Editing an antibody Fv against a bacterial peptidoglycan binding-like domain-containing protein

Target sequence: MSAYEHNSDKFGYLNLEDFEHVQKALSELGFDPGKIDGKDGPNTQKAVREFQASASIKIDGIVGPQTRQSLVEELDRRSQDEAAS

Starting Fv, numbered sequentially along each chain: VH: EVQLVESGGVVVQPGGSLRLSCAASGFTLGKHAMSWVRQAPGKGLEWVSLISVVLNKTYYADSVKGRFTISRDNSKNSLYLQMSSLRAEDTALYYCASTYYYEENGILVLKEVWGKGTTVTVSS VL: DIQMTQSPSSLSASVGDRVTITCQASQVIESRLNWYQQKPGKAPKLLIYDASILQTGVPSRFSGSGSGTDFTFTISSLQPEDIATYYCQQLFELPWTFGPGTKVDIK

Backbone model:
């Protein structure tokens, strides 16, 4: 399994090597990317920068390894929070 | 009105422990990156610690790593700094600060709120 | 860690003078730089963020410029209420380091 894969009852299967799945992850986490179409448009760039700010990582609008890993980690954390409550 | 109020600063002996608190009102603390910043008497500002909005990741200045722990309790809308193994150089006024980013018309906008600080004195 | 320096460490100027403070980063920080004013006994007040953007309610006599490693803060006409210490801070990467400060006094 890739380090950028997430699977849970809450969010289903996501592989963040796929940019469309990155957009889906952003949307699920409350960062509206606009259309979930696999294209890096202005709304997706805004969502990426806002997520990066919220994660306290470099705010560069680039979906690199750190951003992908942070998205997976937050998806994992939120799926555990539902189970724990 | 948005406000941060720090408390818990006292005189403490070297090697001691202390927990600082920061209560937020007028906003939801868990939606902001929260920081501690300190200022030793007659000195400049020193960033100490941060807890992120997502991930709840914690970050520390090298001078306090392993001795200080930042945390928050969303049910009490409060931020904490647990300090241990205190040293004379930790004597300072400790500020709590919140940082909020959002984008408006392609520009990243920053808002900050600072408390008035709480004084920690480490002396024998 | 990114080191921040400021120049001068202190200055005295007359009311109405133009005051310039510089800040330099040890590596490129783009425009991720704040300027703060701190008066004795008070918390720091954010004046400028992203190197050049005035915070709401900050008088227009304050301005900032620069990108990369070299930044300038200017008070176009110094007023008595501007007696304070001014700090820069980089927000490019954690830890978000401050400059050492510049103390501004009136002659």
């Amino acid at each position: 399994m890739s380090a950028y894969e997430h699977n849970s009852d809450k969010f289903g299967y996501l592989n963040l090597e796929d940019f469309e799945h990155v957009q889906k992850a952003l949307s699920e986490l409350g960062f509206d990317p606009g259309k979930i179409d696999g294209k890096d448009g202005p709304n997706t760039q805004k969502a990426v920068r806002e997520f990066q700010a919220s994660a306290s990582i470099k705010i560069d609008g680039i979906v690199g390894p750190q951003t992908r890993q942070s998205l997976v980690e937050e998806l994992d954390r939120r799926s555990q929070d539902e189970a724990a409550s | 009105e948005v406000q941060l109020v720090e408390s818990g600063g006292v005189v403490v002996q070297p090697g001691g422990s202390l927990r600082l608190s920061c209560a937020a009102s007028g906003f939801t603390l868990g939606k902001h990156a929260m920081s501690w910043v300190r200022q030793a008497p007659g000195k400049g500002l020193e960033w100490v610690s941060l807890i992120s909005v997502v991930l709840n990741k914690t970050y520390y200045a090298d001078s306090v790593k392993g001795r200080f722990t930042i945390s928050r309790d969303n049910s009490k809308n409060s931020l904490y700094l647990q300090m241990s193994s205190l040293r004379a150089e930790d004597t300072a006024l400790y500020y709590c600060a919140s940082t909020y980013y959002y984008e408006e018309n392609g520009i990243l906008v920053l808002k900050e709120v600072w408390g008035k600080g709480t004084t920690v004195t480490v002396s024998s | 860690d990114i080191q921040m320096t400021q120049s001068p460490s202190s200055l005295s100027a007359s009311v109405g003078d133009r005051v310039t403070i510089t800040c330099q980063a040890s590596q490129v920080i783009e425009s991720r730089l704040n300027w703060y004013q701190q008066k004795p006994g008070k918390a720091p007040k954010l004046l400028i963020y992203d190197a050049s953007i005035l915070q709401t309610g900050v008088p227009s006599r304050f301005s900032g410029s620069g990108s990369g490693t070299d930044f300038t803060f200017t008070i176009s006409s110094l007023q008595p209420e501007d007696i304070a210490t001014y700090y820069c801070q980089q927000l490019f990467e954690l830890p978000w380091t401050f400059g050492p400060g510049t103390k501004v006094d009136i002659k």

All structures and outcomes here were computed by prediction, and none was measured in an assay.

1. The first variant was heavy-chain L55Y + K57R + Y59K + Y102T. L55 lay against target S70, E73 and E74, K57 formed a salt bridge with target E73, and the tyrosines only grazed the target. The predicted interaction suffered badly, and the starting design remained the running best. No reliable complex emerged; disturbing positions 55 and 57 was a plausible cause, though no edit was isolated.

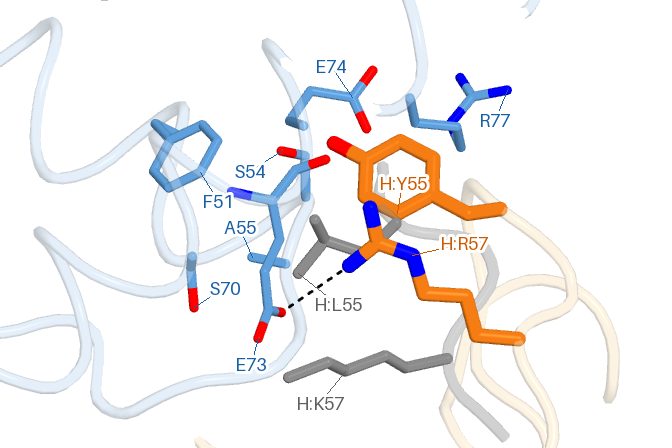
Heavy-chain L55Y + K57R near target S70, E73 and E74, with old side chains gray, new ones orange and target residues blue. Only one of the repeated predictions is pictured each time, with dashes for its possible hydrogen bonds; the discussion ignores those that don't recur across predictions.

2. In heavy-chain A33L + Y101F, the alanine had skimmed target S56 and the tyrosine had rested on target A53. This binder was predicted to engage the target far less tightly than the running best. It could not be placed with confidence, and the old contacts did not explain the loss.

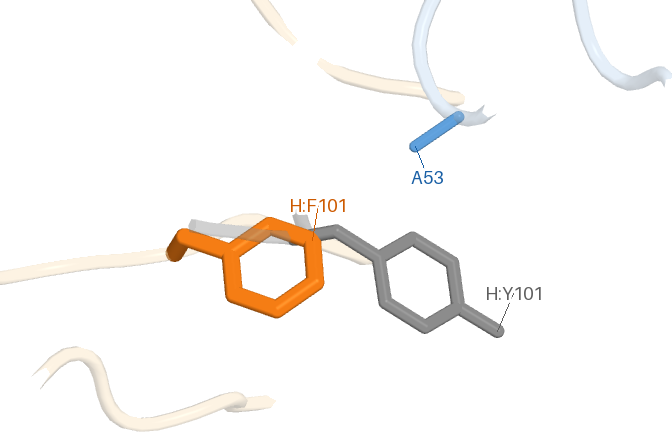
Heavy-chain Y101F beside target A53, overlaid on the earlier pose.

3. Heavy-chain Y101R + light-chain R32P replaced the same tyrosine and an arginine hydrogen-bonded to the backbone of target I59. The edits made predicted binding about the same and were not kept. R101 still leaned on target A53, while P32 made no lasting contact. Neither the ring nor that hydrogen bond seemed essential.

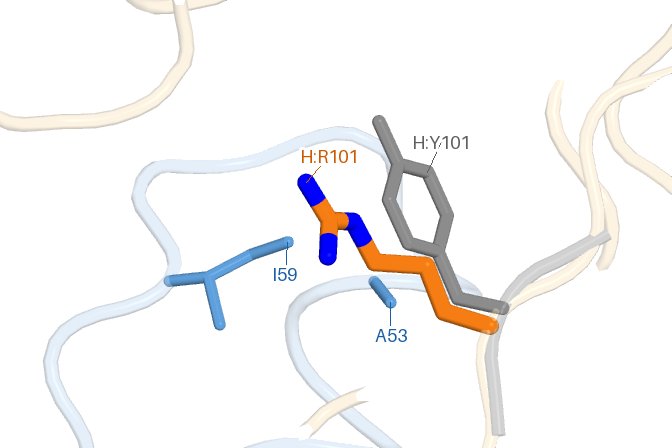
Heavy-chain Y101R with target A53 and I59.

4. Heavy-chain V53L + V54H changed valines whose backbones hydrogen-bonded to that of target S54. V54 also nestled against target F51, A55 and E74. The pair was a large setback for predicted binding and gave no dependable pose. A bigger, polar histidine may have fitted poorly into the partly hydrophobic site of V54.

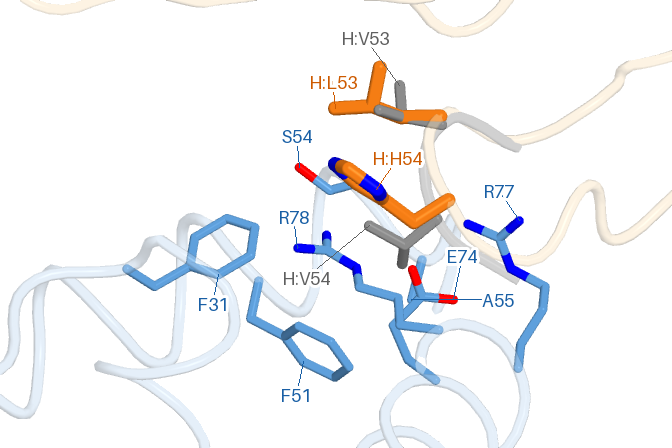
Heavy-chain V53L + V54H near target F51, S54, A55 and E74, overlaid on the earlier pose.

5. Heavy-chain V53L + light-chain F92D altered the valine on target S54 and a phenylalanine touching target K58. Modelled interaction was essentially unaffected, and the running best stood. L53 kept the backbone bond, pointing to V54H as the likelier problem in variant 4. D92 formed a salt bridge with target K58, perhaps offset by positively charged light-chain R32 coming close to that lysine.

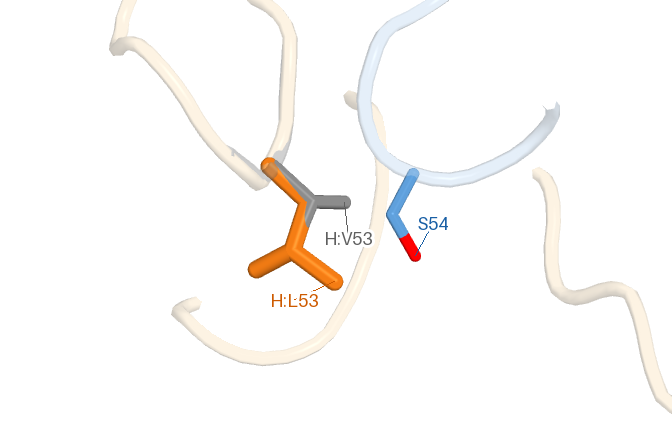
Heavy-chain V53L against target S54.

6. Heavy-chain L55H + K57H replaced the leucine lying along target S70, E73 and E74 and the lysine paired with target E73. These edits severely impaired predicted binding, leaving the docking uncertain. Histidine is more polar than leucine and mostly uncharged at neutral pH, so it probably replaced neither well.

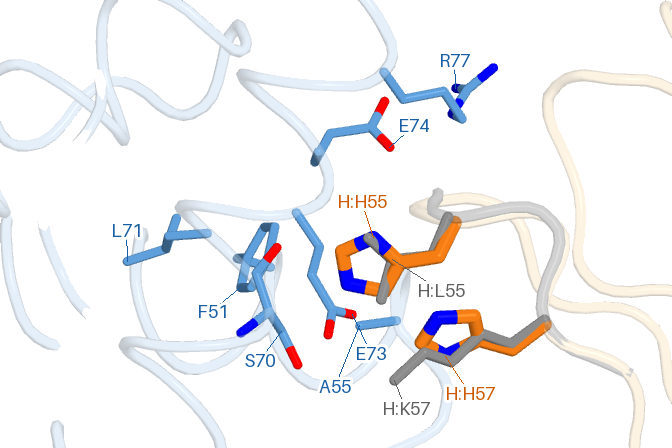
Heavy-chain L55H + K57H near target S70, E73 and E74, overlaid on the earlier pose.

7. Heavy-chain A33L + L108E changed the alanine near target S56 and a leucine resting on target I59. The computed interaction suffered greatly, with no trustworthy complex. A carboxylate against isoleucine was likely costly, although A33L, shared with variant 2, could also have contributed.

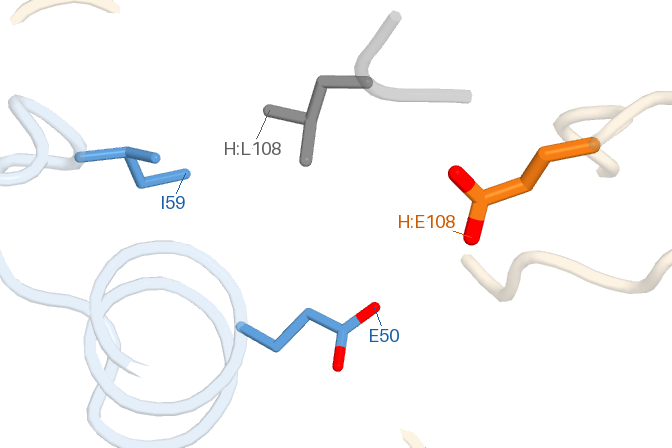
Heavy-chain L108E near target E50 and I59, overlaid on the earlier pose.

8. In heavy-chain V53I + E103F, the valine had bonded to target S54. The glutamate had touched target K46, formed a salt bridge with target R49 and made a backbone hydrogen bond to target E50. This binder was predicted to hold less tightly than the running best. I53 preserved its contacts, whereas F103 lay against the same target residues without the polar bonds, a possible reason for the decline.

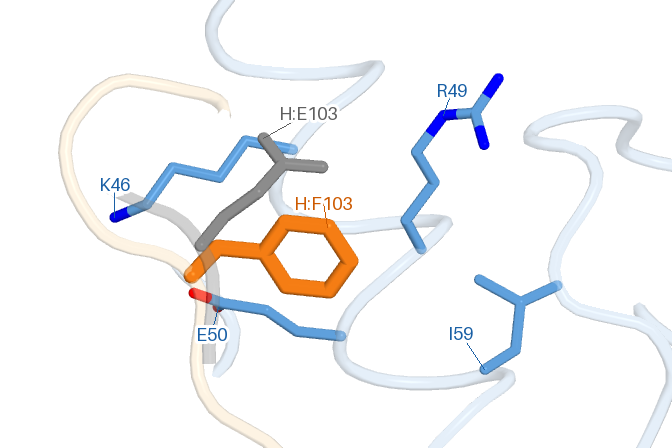
Heavy-chain E103F with target K46, R49, E50 and I59.

9. Heavy-chain E103V + light-chain W96R replaced that glutamate and a tryptophan with no persistent target contact. The edits made predicted binding much stronger, and this variant became the running best. V103 gave up the salt bridge but touched target K46 and R49, and its backbone hydrogen-bonded to target K46 and E50. Heavy-chain G106 gained a backbone bond to target R49, heavy-chain V54 reached target F31, and light-chain R96 brushed target S56. A compact, neutral residue may have seated the loop better on this helix, but the credit could not be divided.

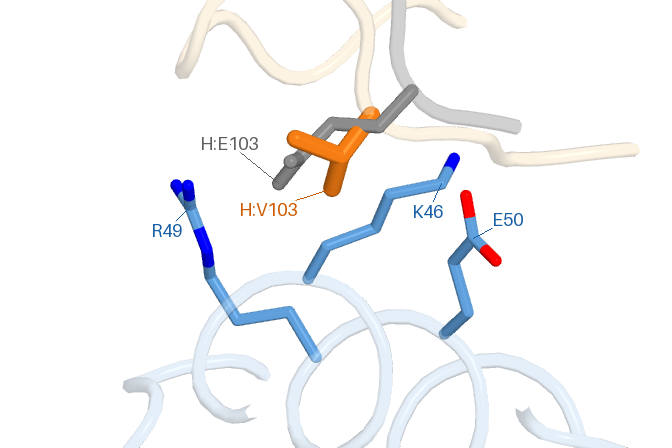
Heavy-chain E103V with target K46, R49 and E50.

10. Heavy-chain A33N + S52T + V53I + V103F changed light contacts around target S54 to S56, the valine bonded to target S54, and the newly installed valine on target K46 and R49. The set was a major setback for predicted binding and yielded no credible pose. It shared I53 and F103 with variant 8, making both suspects.

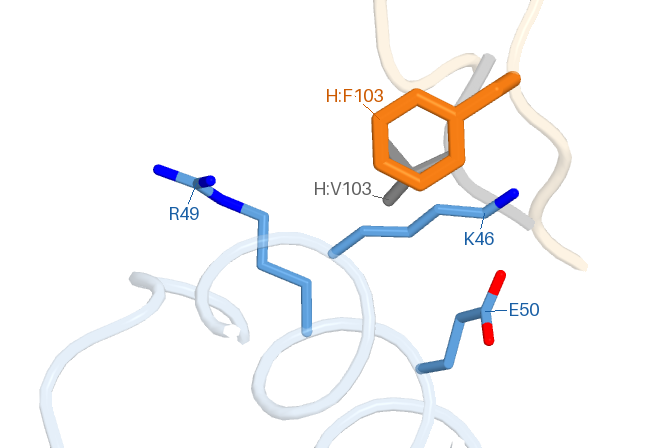
Heavy-chain V103F with target K46, R49 and E50.

11. In heavy-chain N56L + L110M, the asparagine had only grazed target R77, and the leucine had no regular target contact. Predicted interaction was favoured, and both edits joined the running best. L56 settled against target R77, while M110 stayed out of contact. Leucine can cover the aliphatic stem of an arginine, so N56L was the likelier contributor.

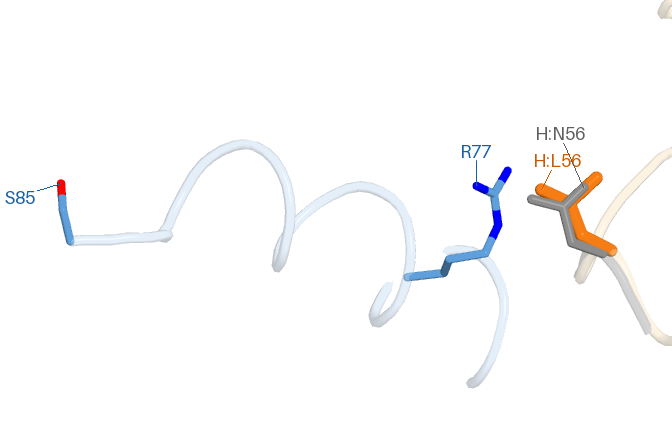
Heavy-chain N56L with target R77 and S85.

12. Heavy-chain S52T + light-chain L94F changed a serine against target A55 and a leucine just reaching target S56. The pair had no clear effect on predicted binding and was not kept. T52 extended its contact to target S56, which F94 only skimmed; the extra contact apparently added little.

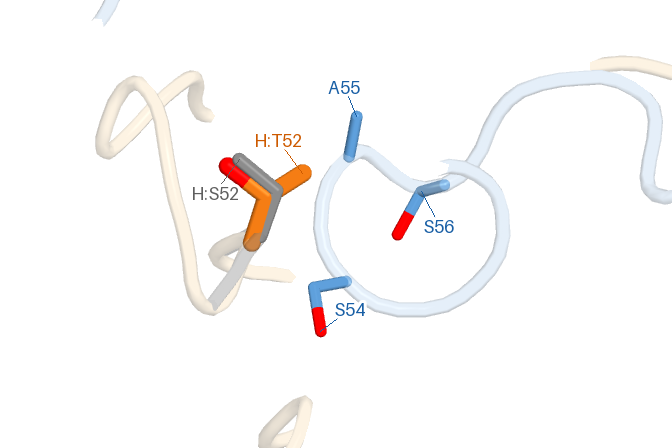
Heavy-chain S52T with target S54, A55 and S56.

13. The next variant combined heavy-chain A33L + S52T with light-chain R32Q + L94F. The serine sat on target A55, the alanine and leucine grazed target S56, and the arginine now only brushed target I59. The predicted interaction benefited, and all these edits entered the running best. T52 stayed on target A55, L33 lightly met target A53, S54 and S56, F94 pressed against target S56, and Q32 lost contact. Comparison with variant 12 implicated A33L or R32Q, perhaps through better filling or less positive charge near target K58. Given variants 2 and 7, the effect of A33L may have depended on its partners.

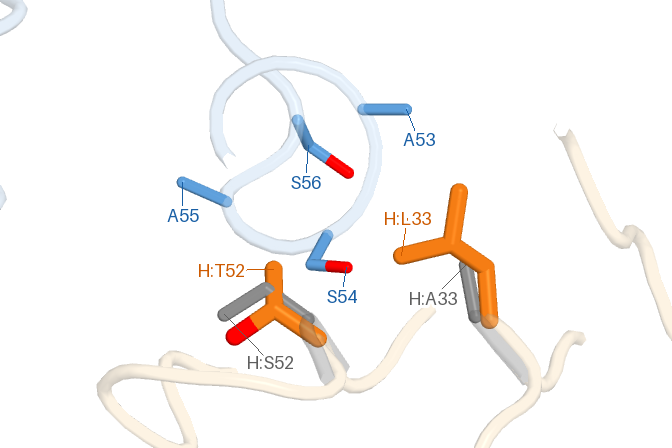
Heavy-chain A33L + S52T with target A53, S54, A55 and S56.

14. Heavy-chain V53I + L56N + V103F + I107E altered residues on target S54, on R77, on K46 and R49, and marginally on R49, respectively. This binder was expected to engage less tightly than the running best. I53 held its contacts, but N56 loosened from target R77, F103 lacked the valine's backbone bonds, and E107 made no stable contact. These losses probably outweighed a new hydrogen bond from light-chain R96 to target S56.

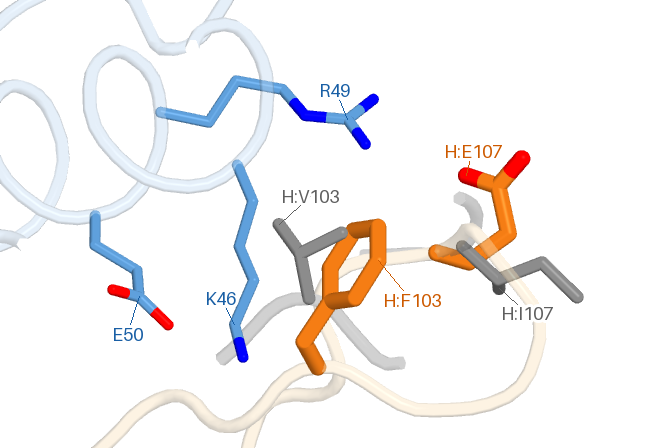
Heavy-chain V103F + I107E with target K46, R49 and E50.

15. Heavy-chain L33H + L108F replaced the leucine grazing target A53, S54 and S56 and the one on target I59. The edits made predicted binding much weaker. H33 hydrogen-bonded to the backbone of target A53, and F108 touched target A53 and I59. However, heavy-chain T52 left target A55, heavy-chain Y101 left target I59, and light-chain E30 lost a salt bridge to target K58. The rings may have pushed neighbouring contacts apart.

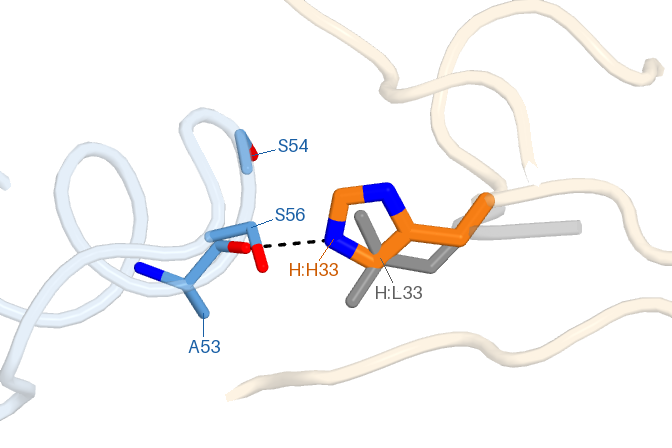
Heavy-chain L33H with target A53, S54 and S56.

16. Heavy-chain V103I + G106R + L108Y + light-chain E30Y changed residues that engaged target K46, R49 and E50, bonded to R49, rested on I59 and paired with K58, respectively. The set was a severe setback for predicted binding, and no convincing complex formed. Added bulk, an arginine beside target R49 and the lost salt bridge were all possible causes.

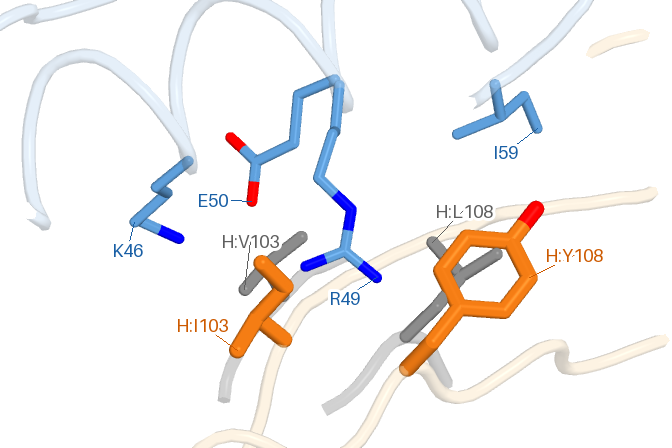
Heavy-chain V103I + L108Y near target K46, R49, E50 and I59, overlaid on the earlier pose.

17. Heavy-chain K111E + light-chain E93D changed residues with no sustained target contact. Predicted interaction was practically unaffected, and the edits were not kept. Neither new residue engaged the target, which probably explained why even a charge reversal mattered little.

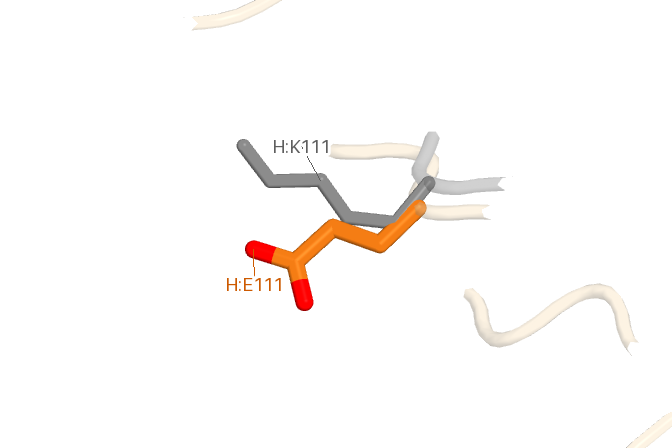
Heavy-chain K111E, with no target residue near enough to be drawn.

Variant 13 was the best overall, with a confidently modelled interface and far better predicted binding than the start. It carried heavy-chain A33L + S52T + N56L + E103V + L110M and light-chain R32Q + L94F + W96R.

Final sequence: VH: EVQLVESGGVVVQPGGSLRLSCAASGFTLGKHLMSWVRQAPGKGLEWVSLITVVLLKTYYADSVKGRFTISRDNSKNSLYLQMSSLRAEDTALYYCASTYYYVENGILVMKEVWGKGTTVTVSS VL: DIQMTQSPSSLSASVGDRVTITCQASQVIESQLNWYQQKPGKAPKLLIYDASILQTGVPSRFSGSGSGTDFTFTISSLQPEDIATYYCQQLFEFPRTFGPGTKVDIK

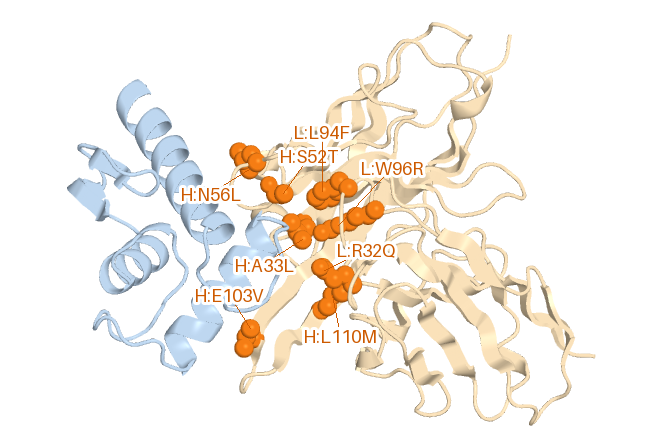
The final complex, with the target pale blue, the binder pale orange and side chains that differ from the start as orange spheres.

The predictions favoured a heavy-chain CDR-H2 that kept the backbone bonds of V53 and V54 to target S54, with valine at 54 against target F31 and F51. They favoured heavy-chain leucines at 55, along target S70, E73 and E74, and at 56, on target R77, with lysine at 57 pairing with target E73. In heavy-chain CDR-H3, they favoured compact valine at 103 and glycine at 106, bonding through their backbones to the helix bearing target K46, R49 and E50, and leucine at 108 on target I59. Light-chain E30 supplied an acid for target K58, and light-chain F94 a ring against target S56.

The combinations to avoid, on these predictions, included aromatic rings at heavy-chain 54, 55 or 103, a ring or an acid at heavy-chain 108, polar residues at heavy-chain 33, and replacement of heavy-chain K57. Heavy-chain V53I appeared only in poorer variants, but always with F103. Since every variant combined edits, these preferences were inferences, and a new salt bridge or hydrogen bond did not by itself ensure better predicted binding.